Designing a nanobody against a bacterial DUF6876 domain-containing protein

The site on this DUF6876 domain-containing protein posed a mixed chemical problem. Aromatic and aliphatic side chains on its strands and loops lay among charged groups and exposed backbone, so a binder had to cover nonpolar surface while giving partners to any polar groups it cut off from water.

Target sequence: MSLFDLSTLTEFTGTERYYRISRRHLLTDGTKYLAEQAQCFWMMDAIASHLMEIGTADWFVVVKTMVKNAAAVMVYEDGNGHEHARQEIPYTDFPLAEITLYACWDGEHWVIMLPSEY

Starting nanobody (VHH): EVQLVESGGGVVQPGRSLRLSCAASGFTLSYFRMHWVRQAPGKGLEWIGNIVYGGSTDYNPSLKSLVTISRDDSTNTLYLQMNSLRAEDTAIYYCARERPPFKSGEFDYWGKGTLVTVSS

The two are predicted to dock like this:
């Protein structure tokens, strides 16, 4: 069992604070909690790097992470049938079989959030 | 191309039930907050309710006991179940996709609507 369960993530229905991880990339209360509890700041950094390459023409990006046999694939898509990028992770101890995160451009920053914080 | 197509409307007697469908194409339905909205003849838009990523629903308090929103992710289809229909439920029913955060406006795509007429 992970250090948290999925029901705790659904309790984040919005955010009170933003947490900076780079000049143009912020986390919400929910993704800050996830990064700390699942020890996955590396995932947030990977997302931020890909968002820089994707650019801001598409202001909504869905990031799916799927874990199998201690390996993972992170898929970046626009939610409208187009895949922007994918990254294979040869090893991770991420505690969930999958997780979906959203990245939303607010005009100045990408905000990386849980779907429940939408 | 993102598209929403409602179906299932028609003429129904008072007291009966009706299920409307909203077929989504060109996007993954479950990623977005989806809404049902209706417009009675000569009236403004009335929000019915929504369904979010994890499947949780929220409803207009005046309609809560009469409606249920559900989603079938395998067919990319949104549903509205309406029970105990009344004449005042006569309206065009639309499904709509909520715009992701930080953009102005509430909905970015709407269906064409399906007419429900509740009549004897």
């Amino acid at each position: 069992m992970s250090l948290f369960d999925l029901s705790t993530l659904t309790e984040f229905t919005g955010t009170e604070r933003y947490y900076r991880i780079s000049r143009r990339h912020l986390l919400t209360d929910g993704t800050k909690y996830l990064a700390e509890q699942a020890q996955c700041f590396w995932m947030m950094d990977a997302i931020a790097s890909h968002l820089m390459e994707i650019g801001t023409a598409d202001w909504f990006v869905v990031v799916k992470t799927m874990v199998k046999n201690a390996a993972a694939v992170m898929v970046y898509e626009d939610g409208n049938g187009h895949e922007h990028a994918r990254q294979e992770i040869p090893y991770t101890d991420f505690p969930l079989a999958e997780i979906t995160l959203y990245a939303c451009w607010d005009g100045e920053h990408w905000v990386i959030m849980l779907p429940s914080e939408y | 191309e993102v598209q929403l197509v409602e179906s299932g409307g028609g003429v129904v007697q008072p007291g009966r039930s009706l299920r409307l469908s909203c077929a989504a194409s060109g996007f993954t339905l479950s990623y977005f907050r989806m809404h049902w909205v209706r417009q009675a003849p000569g009236k403004g838009l009335e929000w019915i309710g929504n369904i979010v990523y994890g499947g949780s629903t929220d409803y207009n308090p005046s309609l809560k006991s009469l409606v249920t929103i559900s989603r079938d992710d395998s067919t990319n289809t949104l549903y509205l179940q309406m029970n105990s229909l009344r004449a005042e439920d006569t309206a065009i029913y639309y499904c709509a996709r909520e715009r992701p955060p930080f953009k102005s406006g509430e909905f970015d795509y709407w269906g064409k609507g399906t007419l429900v007429t509740v009549s004897s």

Binding was never measured; all structures and outcomes here were computed predictions. Numbering is sequential along each chain, and residues belong to the binder unless assigned to the target. Each trial was built on and compared with the reference, the best design up to that point.

1. Were the binder to take on p.Ser30Arg, p.Ser56Thr, p.Glu98Arg and p.Ser104Gly, the predicted result would be weaker binding. In CDR3, Arg98 kept the backbone hydrogen bond to target Tyr118 but lost the glutamate's packing against it. The other replacements added no steady contact. Elsewhere, Tyr31 lost its hydrogen bond to target Glu77 and Val2 left target Asn80, which may have contributed.

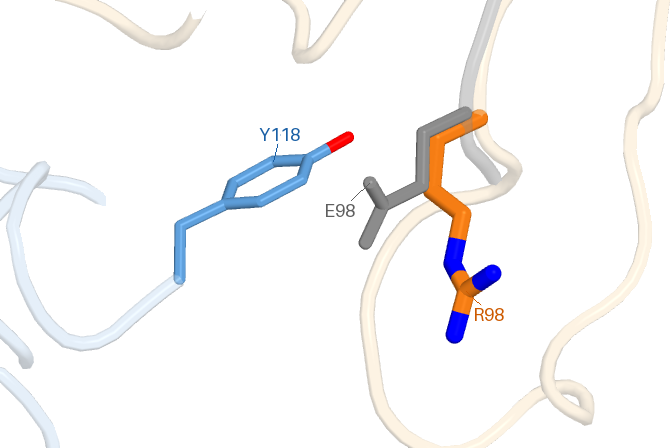
p.Glu98Arg beside target Tyr118, with the old side chain gray, the new one orange and the target blue. These views use one predicted model apiece and draw its polar contacts as dashes; some don't hold up in repeat predictions, and the text doesn't count them.

2. After p.Gly26Gln, p.Gly54Tyr and p.Lys103Arg, the predicted affinity was higher. In CDR2, Gly54 had made no steady contact, whereas Tyr54 lay against target Leu6, Thr10, Pro115 and Ser116. Position 26 still only grazed the target, and Arg103 rested on target Trp59 as lysine had. A ring covering a partly nonpolar patch was the likeliest explanation, though it was not tested alone. This variant became the reference.

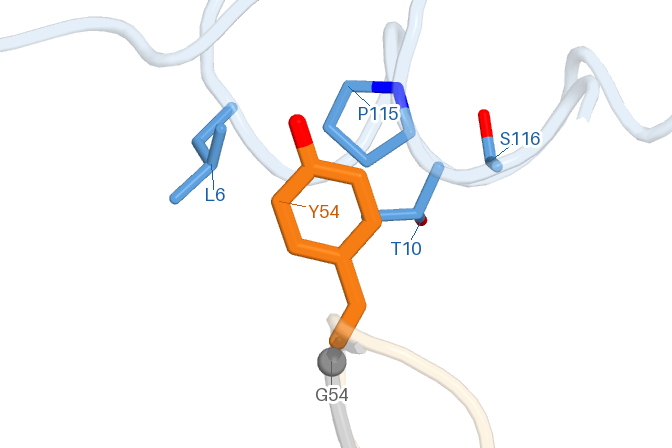
p.Gly54Tyr with target Leu6, Thr10, Pro115 and Ser116.

3. If p.Tyr31Arg, p.Arg97Glu and p.Glu98Gln were made, binding was expected to be far poorer. The variant could not be placed reliably, leaving only the old contacts to interpret. In CDR1, Tyr31 had touched target Val62 and Gly79 and hydrogen-bonded to target Glu77, while Arg97 had bonded to target Asn80. Losing the ring or reversing the charge at 97 could each have been costly.

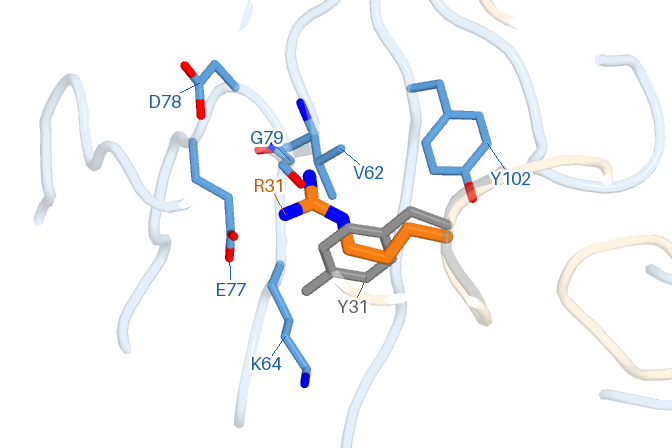
p.Tyr31Arg laid onto the earlier pose, near target Val62, Glu77 and Gly79.

4. It seemed that p.Gln26Gly, p.Glu98Arg and p.Pro100Ile left predicted affinity higher. Pro100 had covered target Phe60, and Ile100 reached target Trp59 as well, a plausible fit for a branched hydrocarbon between aromatic rings. Gly26 made a backbone hydrogen bond with target Asn80, and Tyr31 gained a bond to target Lys64. Such gains apparently outweighed the losses, which included Glu98's packing and Arg97's hydrogen bond. All three replacements were carried forward.

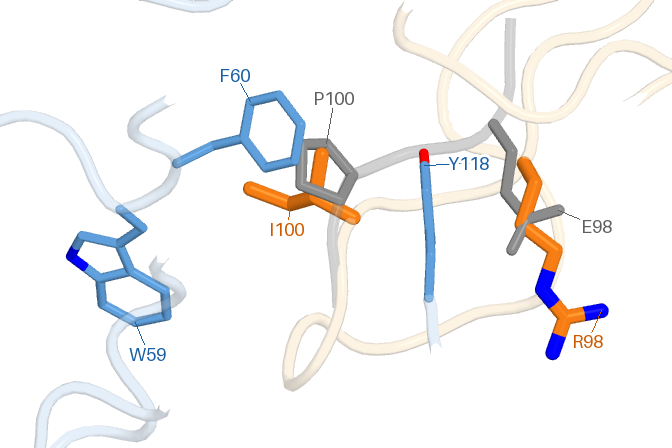
p.Pro100Ile and p.Glu98Arg with target Trp59, Phe60 and Tyr118.

5. The complex bearing p.Gly26Tyr, p.Arg33Tyr and p.Tyr53Phe was predicted to be far looser than the reference, and its geometry was uncertain. Arg33 had hydrogen-bonded to the backbone of target Ser116 and Tyr118, a job suited to its several donor groups. Tyr53 had bonded to target Thr100, and phenylalanine lacked the hydroxyl for that. Either polar loss may have mattered.

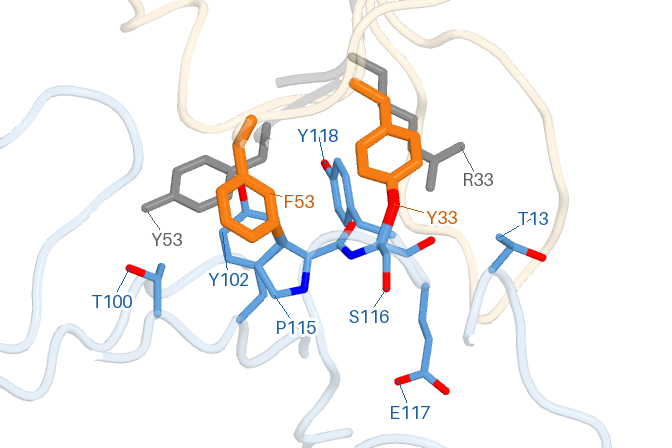
p.Arg33Tyr and p.Tyr53Phe with target Thr100, Pro115, Ser116 and Tyr118.

6. In the p.Tyr31Leu, p.Arg33Gln and p.Ile100Phe variant, modelled recognition of the target was far poorer, with no trustworthy arrangement. Leucine could not supply Tyr31's hydrogen bonds to target Lys64 and Glu77, and glutamine lacked Arg33's reach and charge. Phe100 might also have crowded target Trp59 and Phe60.

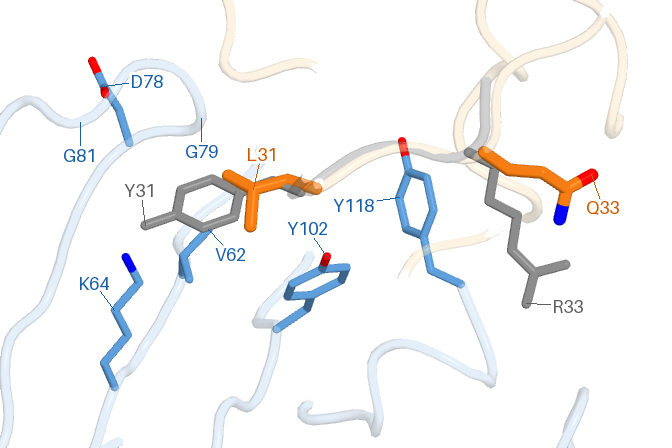
p.Tyr31Leu and p.Arg33Gln with target Val62, Lys64 and Tyr118.

7. Were the binder to take on p.Gly26Ser, p.Thr28Ala, p.Tyr53Gly and p.Arg98Lys, a large loss of binding would be expected. No dependable complex emerged. Positions 26, 28 and 98 had made backbone hydrogen bonds, which new side chains could in principle preserve. Suspicion therefore fell on removing the Tyr53 ring from target Thr100 and Pro115.

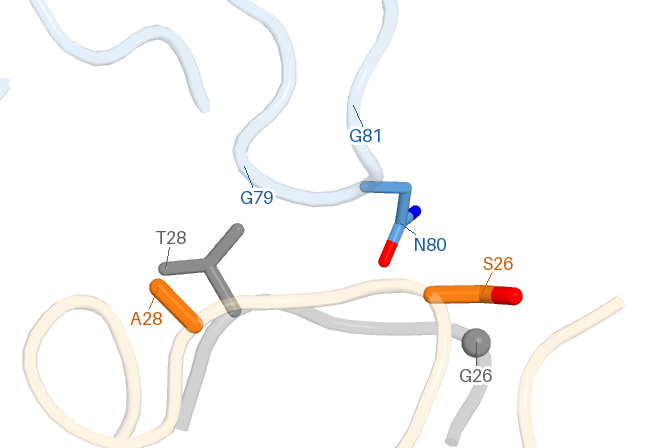
p.Thr28Ala and p.Gly26Ser with target Gly79, Asn80 and Gly81.

8. After p.Thr28Leu, p.Phe32Leu, p.Tyr54Leu and p.Arg98Val, computed affinity was far lower, and the binder's position was unresolved. Phe32 had sat against target Phe60, Gly79 and Tyr118, and Tyr54 against target Leu6, Thr10 and Pro115. Leucine, although hydrophobic, may have been a poor substitute for these broad, flat rings.

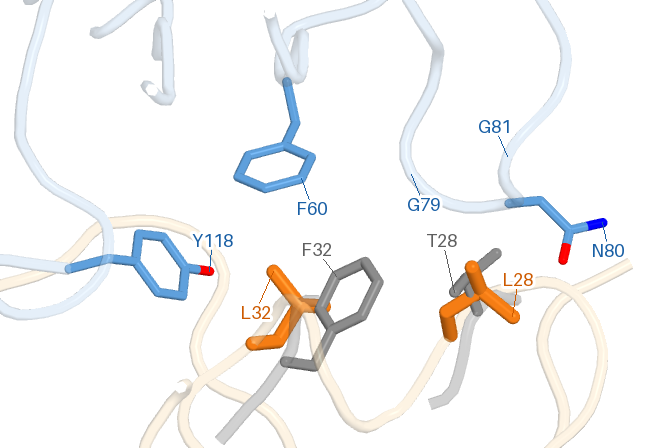
p.Phe32Leu and p.Thr28Leu with target Phe60, Gly79, Asn80 and Tyr118.

9. If p.Thr28Ser, p.Arg98Phe and p.Phe102Tyr were made, binding was predicted to be much poorer. The new contacts could not be established. Phe102 had nestled against target Cys104, Asp106, Val111 and Met113, a mostly nonpolar patch where burying a hydroxyl could be expensive. A bulky ring at 98, beside target Tyr118, was another possible cause.

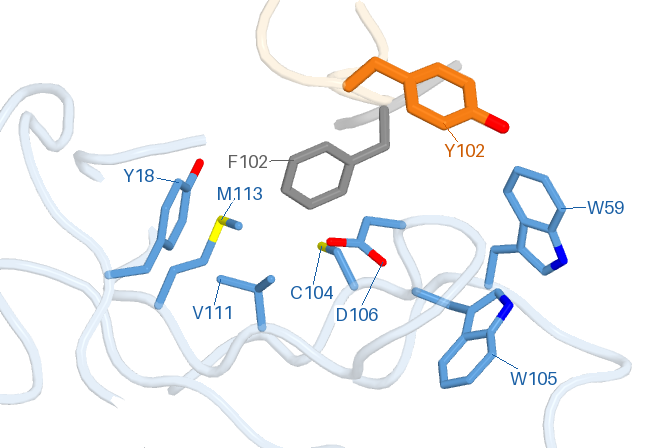
p.Phe102Tyr laid onto the earlier pose, near target Cys104, Asp106, Val111 and Met113.

10. It seemed that p.Gly26Tyr, p.Arg98Tyr and p.Arg99Met left modelled affinity far lower, without a credible binding mode. Gly26 and Arg98 had made backbone hydrogen bonds with target Asn80 and Tyr118, respectively, and Arg99 had only brushed the latter. The added rings may have fitted badly, but these modest contacts did not explain so large a loss.

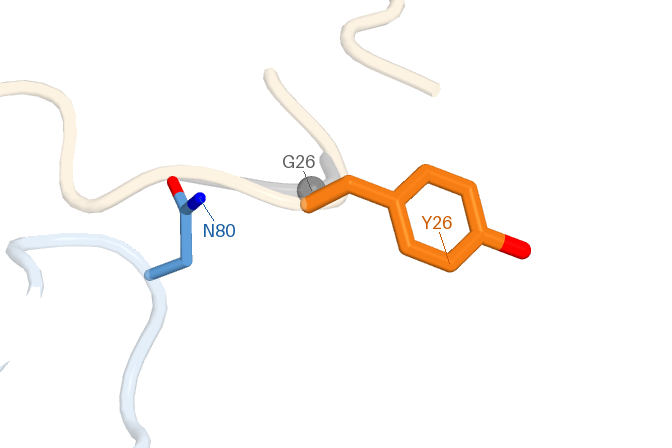
p.Gly26Tyr beside target Asn80.

11. The complex bearing p.Tyr54Lys, p.Arg99Ser, p.Ile100Pro and p.Pro101Arg was predicted to be much looser. Lys54 found no steady partner, and Pro100 traded target Trp59 for target Tyr118. Pro101 had fitted against target Cys104, Met113 and Tyr118, whereas Arg101 lay on target Trp59, which Arg103 no longer covered. Long, charged side chains apparently left the nonpolar patches at both 54 and 101 unfilled.

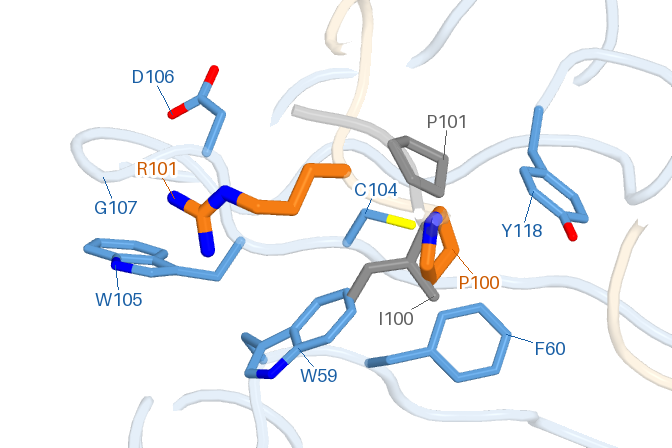
p.Ile100Pro and p.Pro101Arg with target Trp59, Phe60, Cys104 and Tyr118.

12. In the p.Val52Asp, p.Tyr54Lys, p.Arg98Ser and p.Ser104Gly variant, predicted recognition was far poorer. Lys54 only skimmed target Thr10, forfeiting the tyrosine's packing, while Ser98 kept its backbone bond. Positions 52 and 104 stayed off the target. Tyr53 lost its hydrogen bond to target Thr100 and Arg33 its bond to target Ser116, suggesting that the new CDR2 charges unsettled their neighbours.

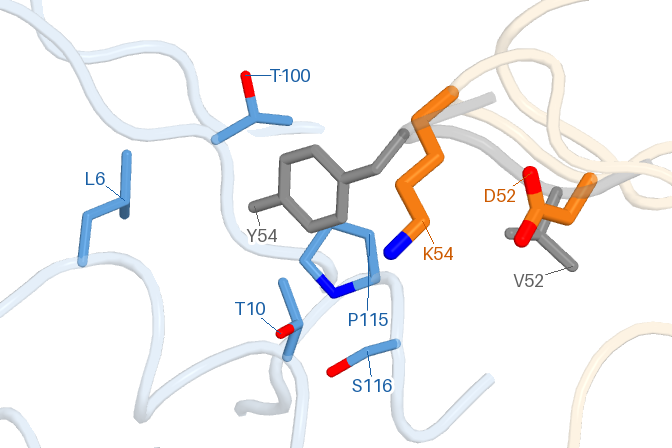
p.Tyr54Lys and p.Val52Asp with target Leu6, Thr10, Thr100 and Pro115.

13. Were the binder to take on p.Gly26Gln, p.Thr28Ile, p.Val52Leu and p.Arg98Glu, the predicted result would be improved binding. Ile28 kept the backbone-to-backbone bond with target Gly79 and added packing against target Asn80. Glu98 again lay against target Tyr118, and Arg99 regained a backbone bond there. These gains presumably offset the loss of Gly26's hydrogen bond and of Tyr54's contact with target Pro115. Leu52 made no steady contact. All four replacements entered the reference.

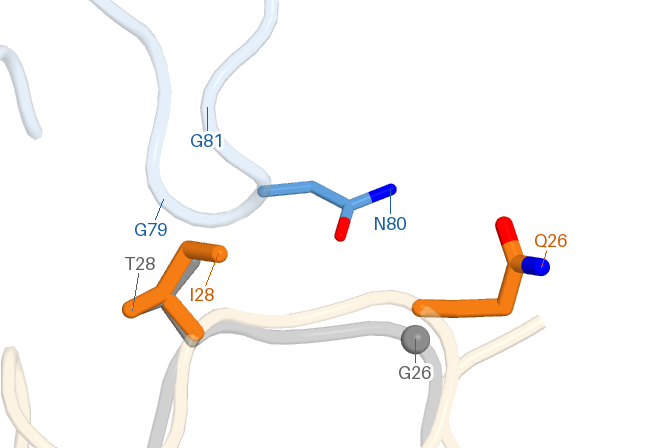
p.Thr28Ile and p.Gly26Gln with target Gly79, Asn80 and Gly81.

14. After p.Ser30Val, p.Phe102Ile and p.Arg103Trp, the expected affinity was far lower. Ile102 retained target Asp106 but no longer reached target Cys104, Val111 or Met113. Trp103 lost the arginine's contact with target Trp59, and position 30 remained peripheral. Hydrophobicity alone appeared insufficient: the patch by 102 probably needed a ring's reach, and the target's indole may have preferred a flexible cation.

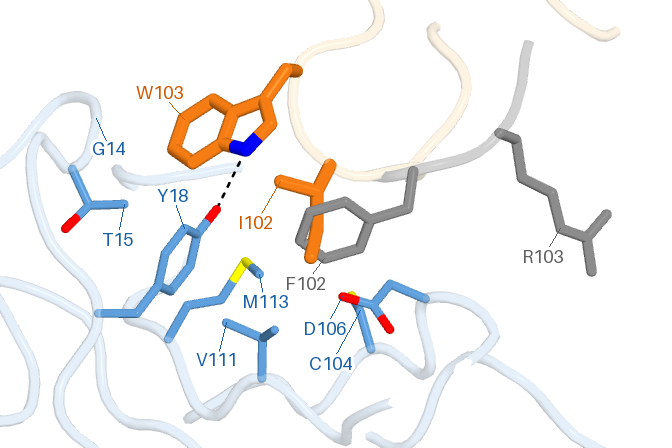
p.Phe102Ile and p.Arg103Trp with target Cys104, Asp106, Val111 and Met113.

15. If p.Ile28Thr, p.Tyr31Arg and p.Tyr54Arg were made, binding was expected to be far poorer, and no reliable placement was found. Thr28 had served in earlier references, so the lost tyrosines were the stronger suspects. Arginine could hydrogen-bond, but at 31 it would have brought positive charge near target Lys64, and at 54 near the nonpolar target Leu6.

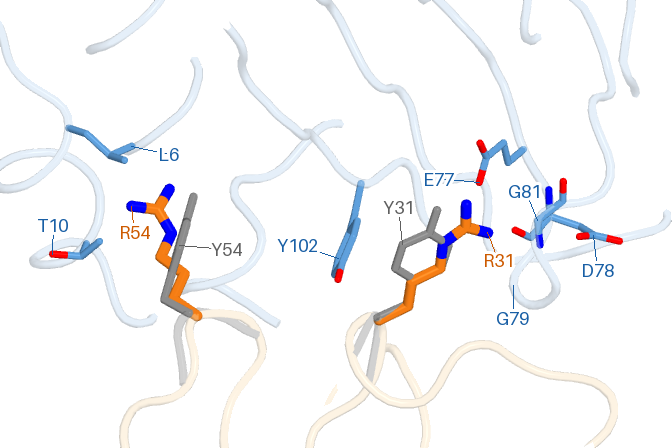
p.Tyr31Arg and p.Tyr54Arg laid onto the earlier pose, near target Leu6, Thr10, Glu77 and Tyr102.

16. It seemed that p.Ser30Ile, p.Tyr31Gln and p.Phe102Leu left computed affinity much lower, with the interface undefined. Ser30 had scarcely met the target. Glutamine offered polarity without Tyr31's ring over target Val62 and Gly79, and leucine offered less surface than Phe102, so lost aromatic packing was again a reasonable inference.

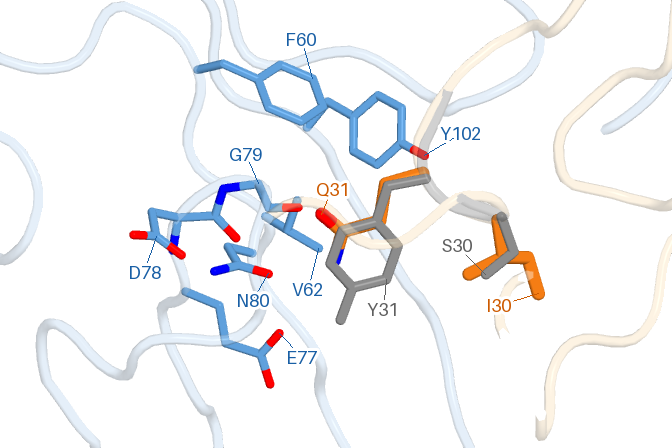
p.Tyr31Gln and p.Ser30Ile laid onto the earlier pose, near target Val62, Glu77, Gly79 and Tyr102.

17. The complex bearing p.Tyr54Gly, p.Ile100Pro and p.Arg103Pro was predicted to be far looser, and its structure was doubtful. Gly54 and Pro100 restored starting residues, removing side chains that had covered target Leu6, Thr10 and Trp59. Since the starting design had formed an interface with both, Pro103 may have added harm by constraining CDR3 and removing another partner of target Trp59.

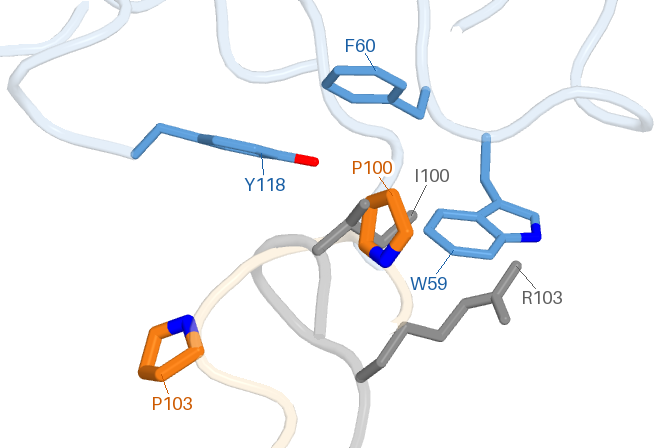
p.Ile100Pro and p.Arg103Pro with target Trp59, Phe60 and Tyr118.

18. In the p.Gln26Gly, p.Tyr54Asp and p.Glu98Arg variant, modelled recognition was poorer. Gly26 remained marginal, and this time Arg98 kept both packing and backbone bonding with target Tyr118, although Arg99 lost its bond there. Asp54 abandoned target Leu6 and Thr10, and neighbouring Tyr53 came away from target Thr100. The short, charged side chain at 54 was thus the likeliest cause.

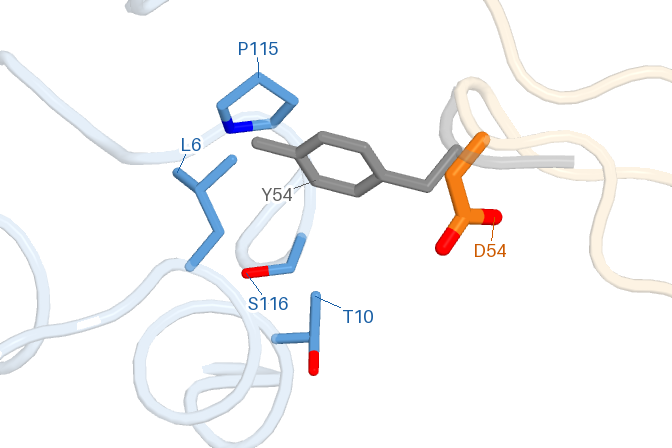
p.Tyr54Asp with target Leu6, Thr10, Pro115 and Ser116.

19. Were the binder to take on p.Tyr31Ala, p.Tyr53Met and p.Ile100Leu, a large loss of binding would be predicted. The variant had no convincing orientation on the target. Alanine removed Tyr31's ring and hydroxyl, and methionine was unlikely to reproduce Tyr53's bond to target Thr100. Leu100 was chemically the mildest change, but its effect could not be separated.

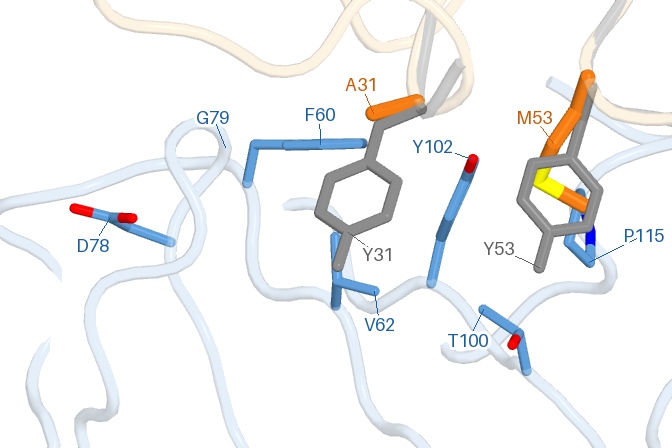
p.Tyr31Ala and p.Tyr53Met laid onto the earlier pose, near target Val62, Gly79, Thr100 and Pro115.

The best design overall came from trial 13 and was predicted to bind far better than the start. It differed by p.Gly26Gln, p.Thr28Ile, p.Val52Leu, p.Gly54Tyr, p.Pro100Ile and p.Lys103Arg, and its interface was modelled with confidence.

Final sequence: EVQLVESGGGVVQPGRSLRLSCAASQFILSYFRMHWVRQAPGKGLEWIGNILYYGSTDYNPSLKSLVTISRDDSTNTLYLQMNSLRAEDTAIYYCARERIPFRSGEFDYWGKGTLVTVSS

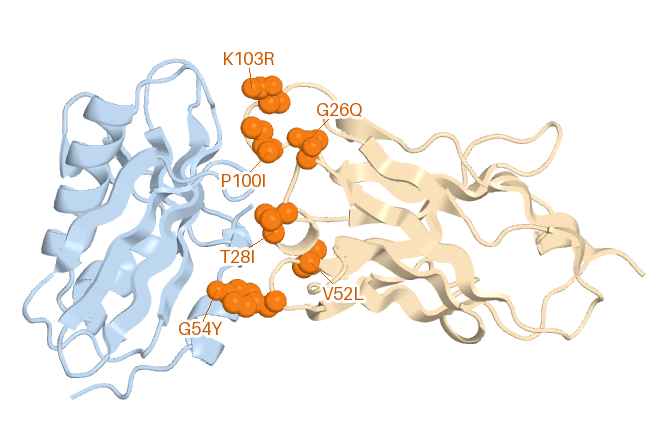
The whole final complex, with the target pale blue, the binder pale orange and side chains that differ from the start as orange spheres.

Because replacements always came in groups, the preferences at single positions remained inferences. In CDR1, the predictions favored Tyr31 for combining packing with hydrogen bonds to target Lys64 and Glu77, Phe32 against target Phe60, and Arg33 as a donor to the target's C-terminal backbone. Ile28 added packing on target Asn80. In CDR2, they favored tyrosines at both 53 and 54, the first bonding to target Thr100 and the second covering target Leu6 and Thr10.

In CDR3, the predictions favored branched Ile100 on target Trp59 and Phe60, compact Pro101 and aromatic Phe102 on the patch around target Cys104 and Met113, and a long cation at 103. Position 98 accommodated either glutamate or arginine, consistent with its bonding through backbone. Variants that removed the interface rings, stripped the polar groups from 31 or 53, replaced Arg33, or put charge at 54 or 101 were consistently disfavored.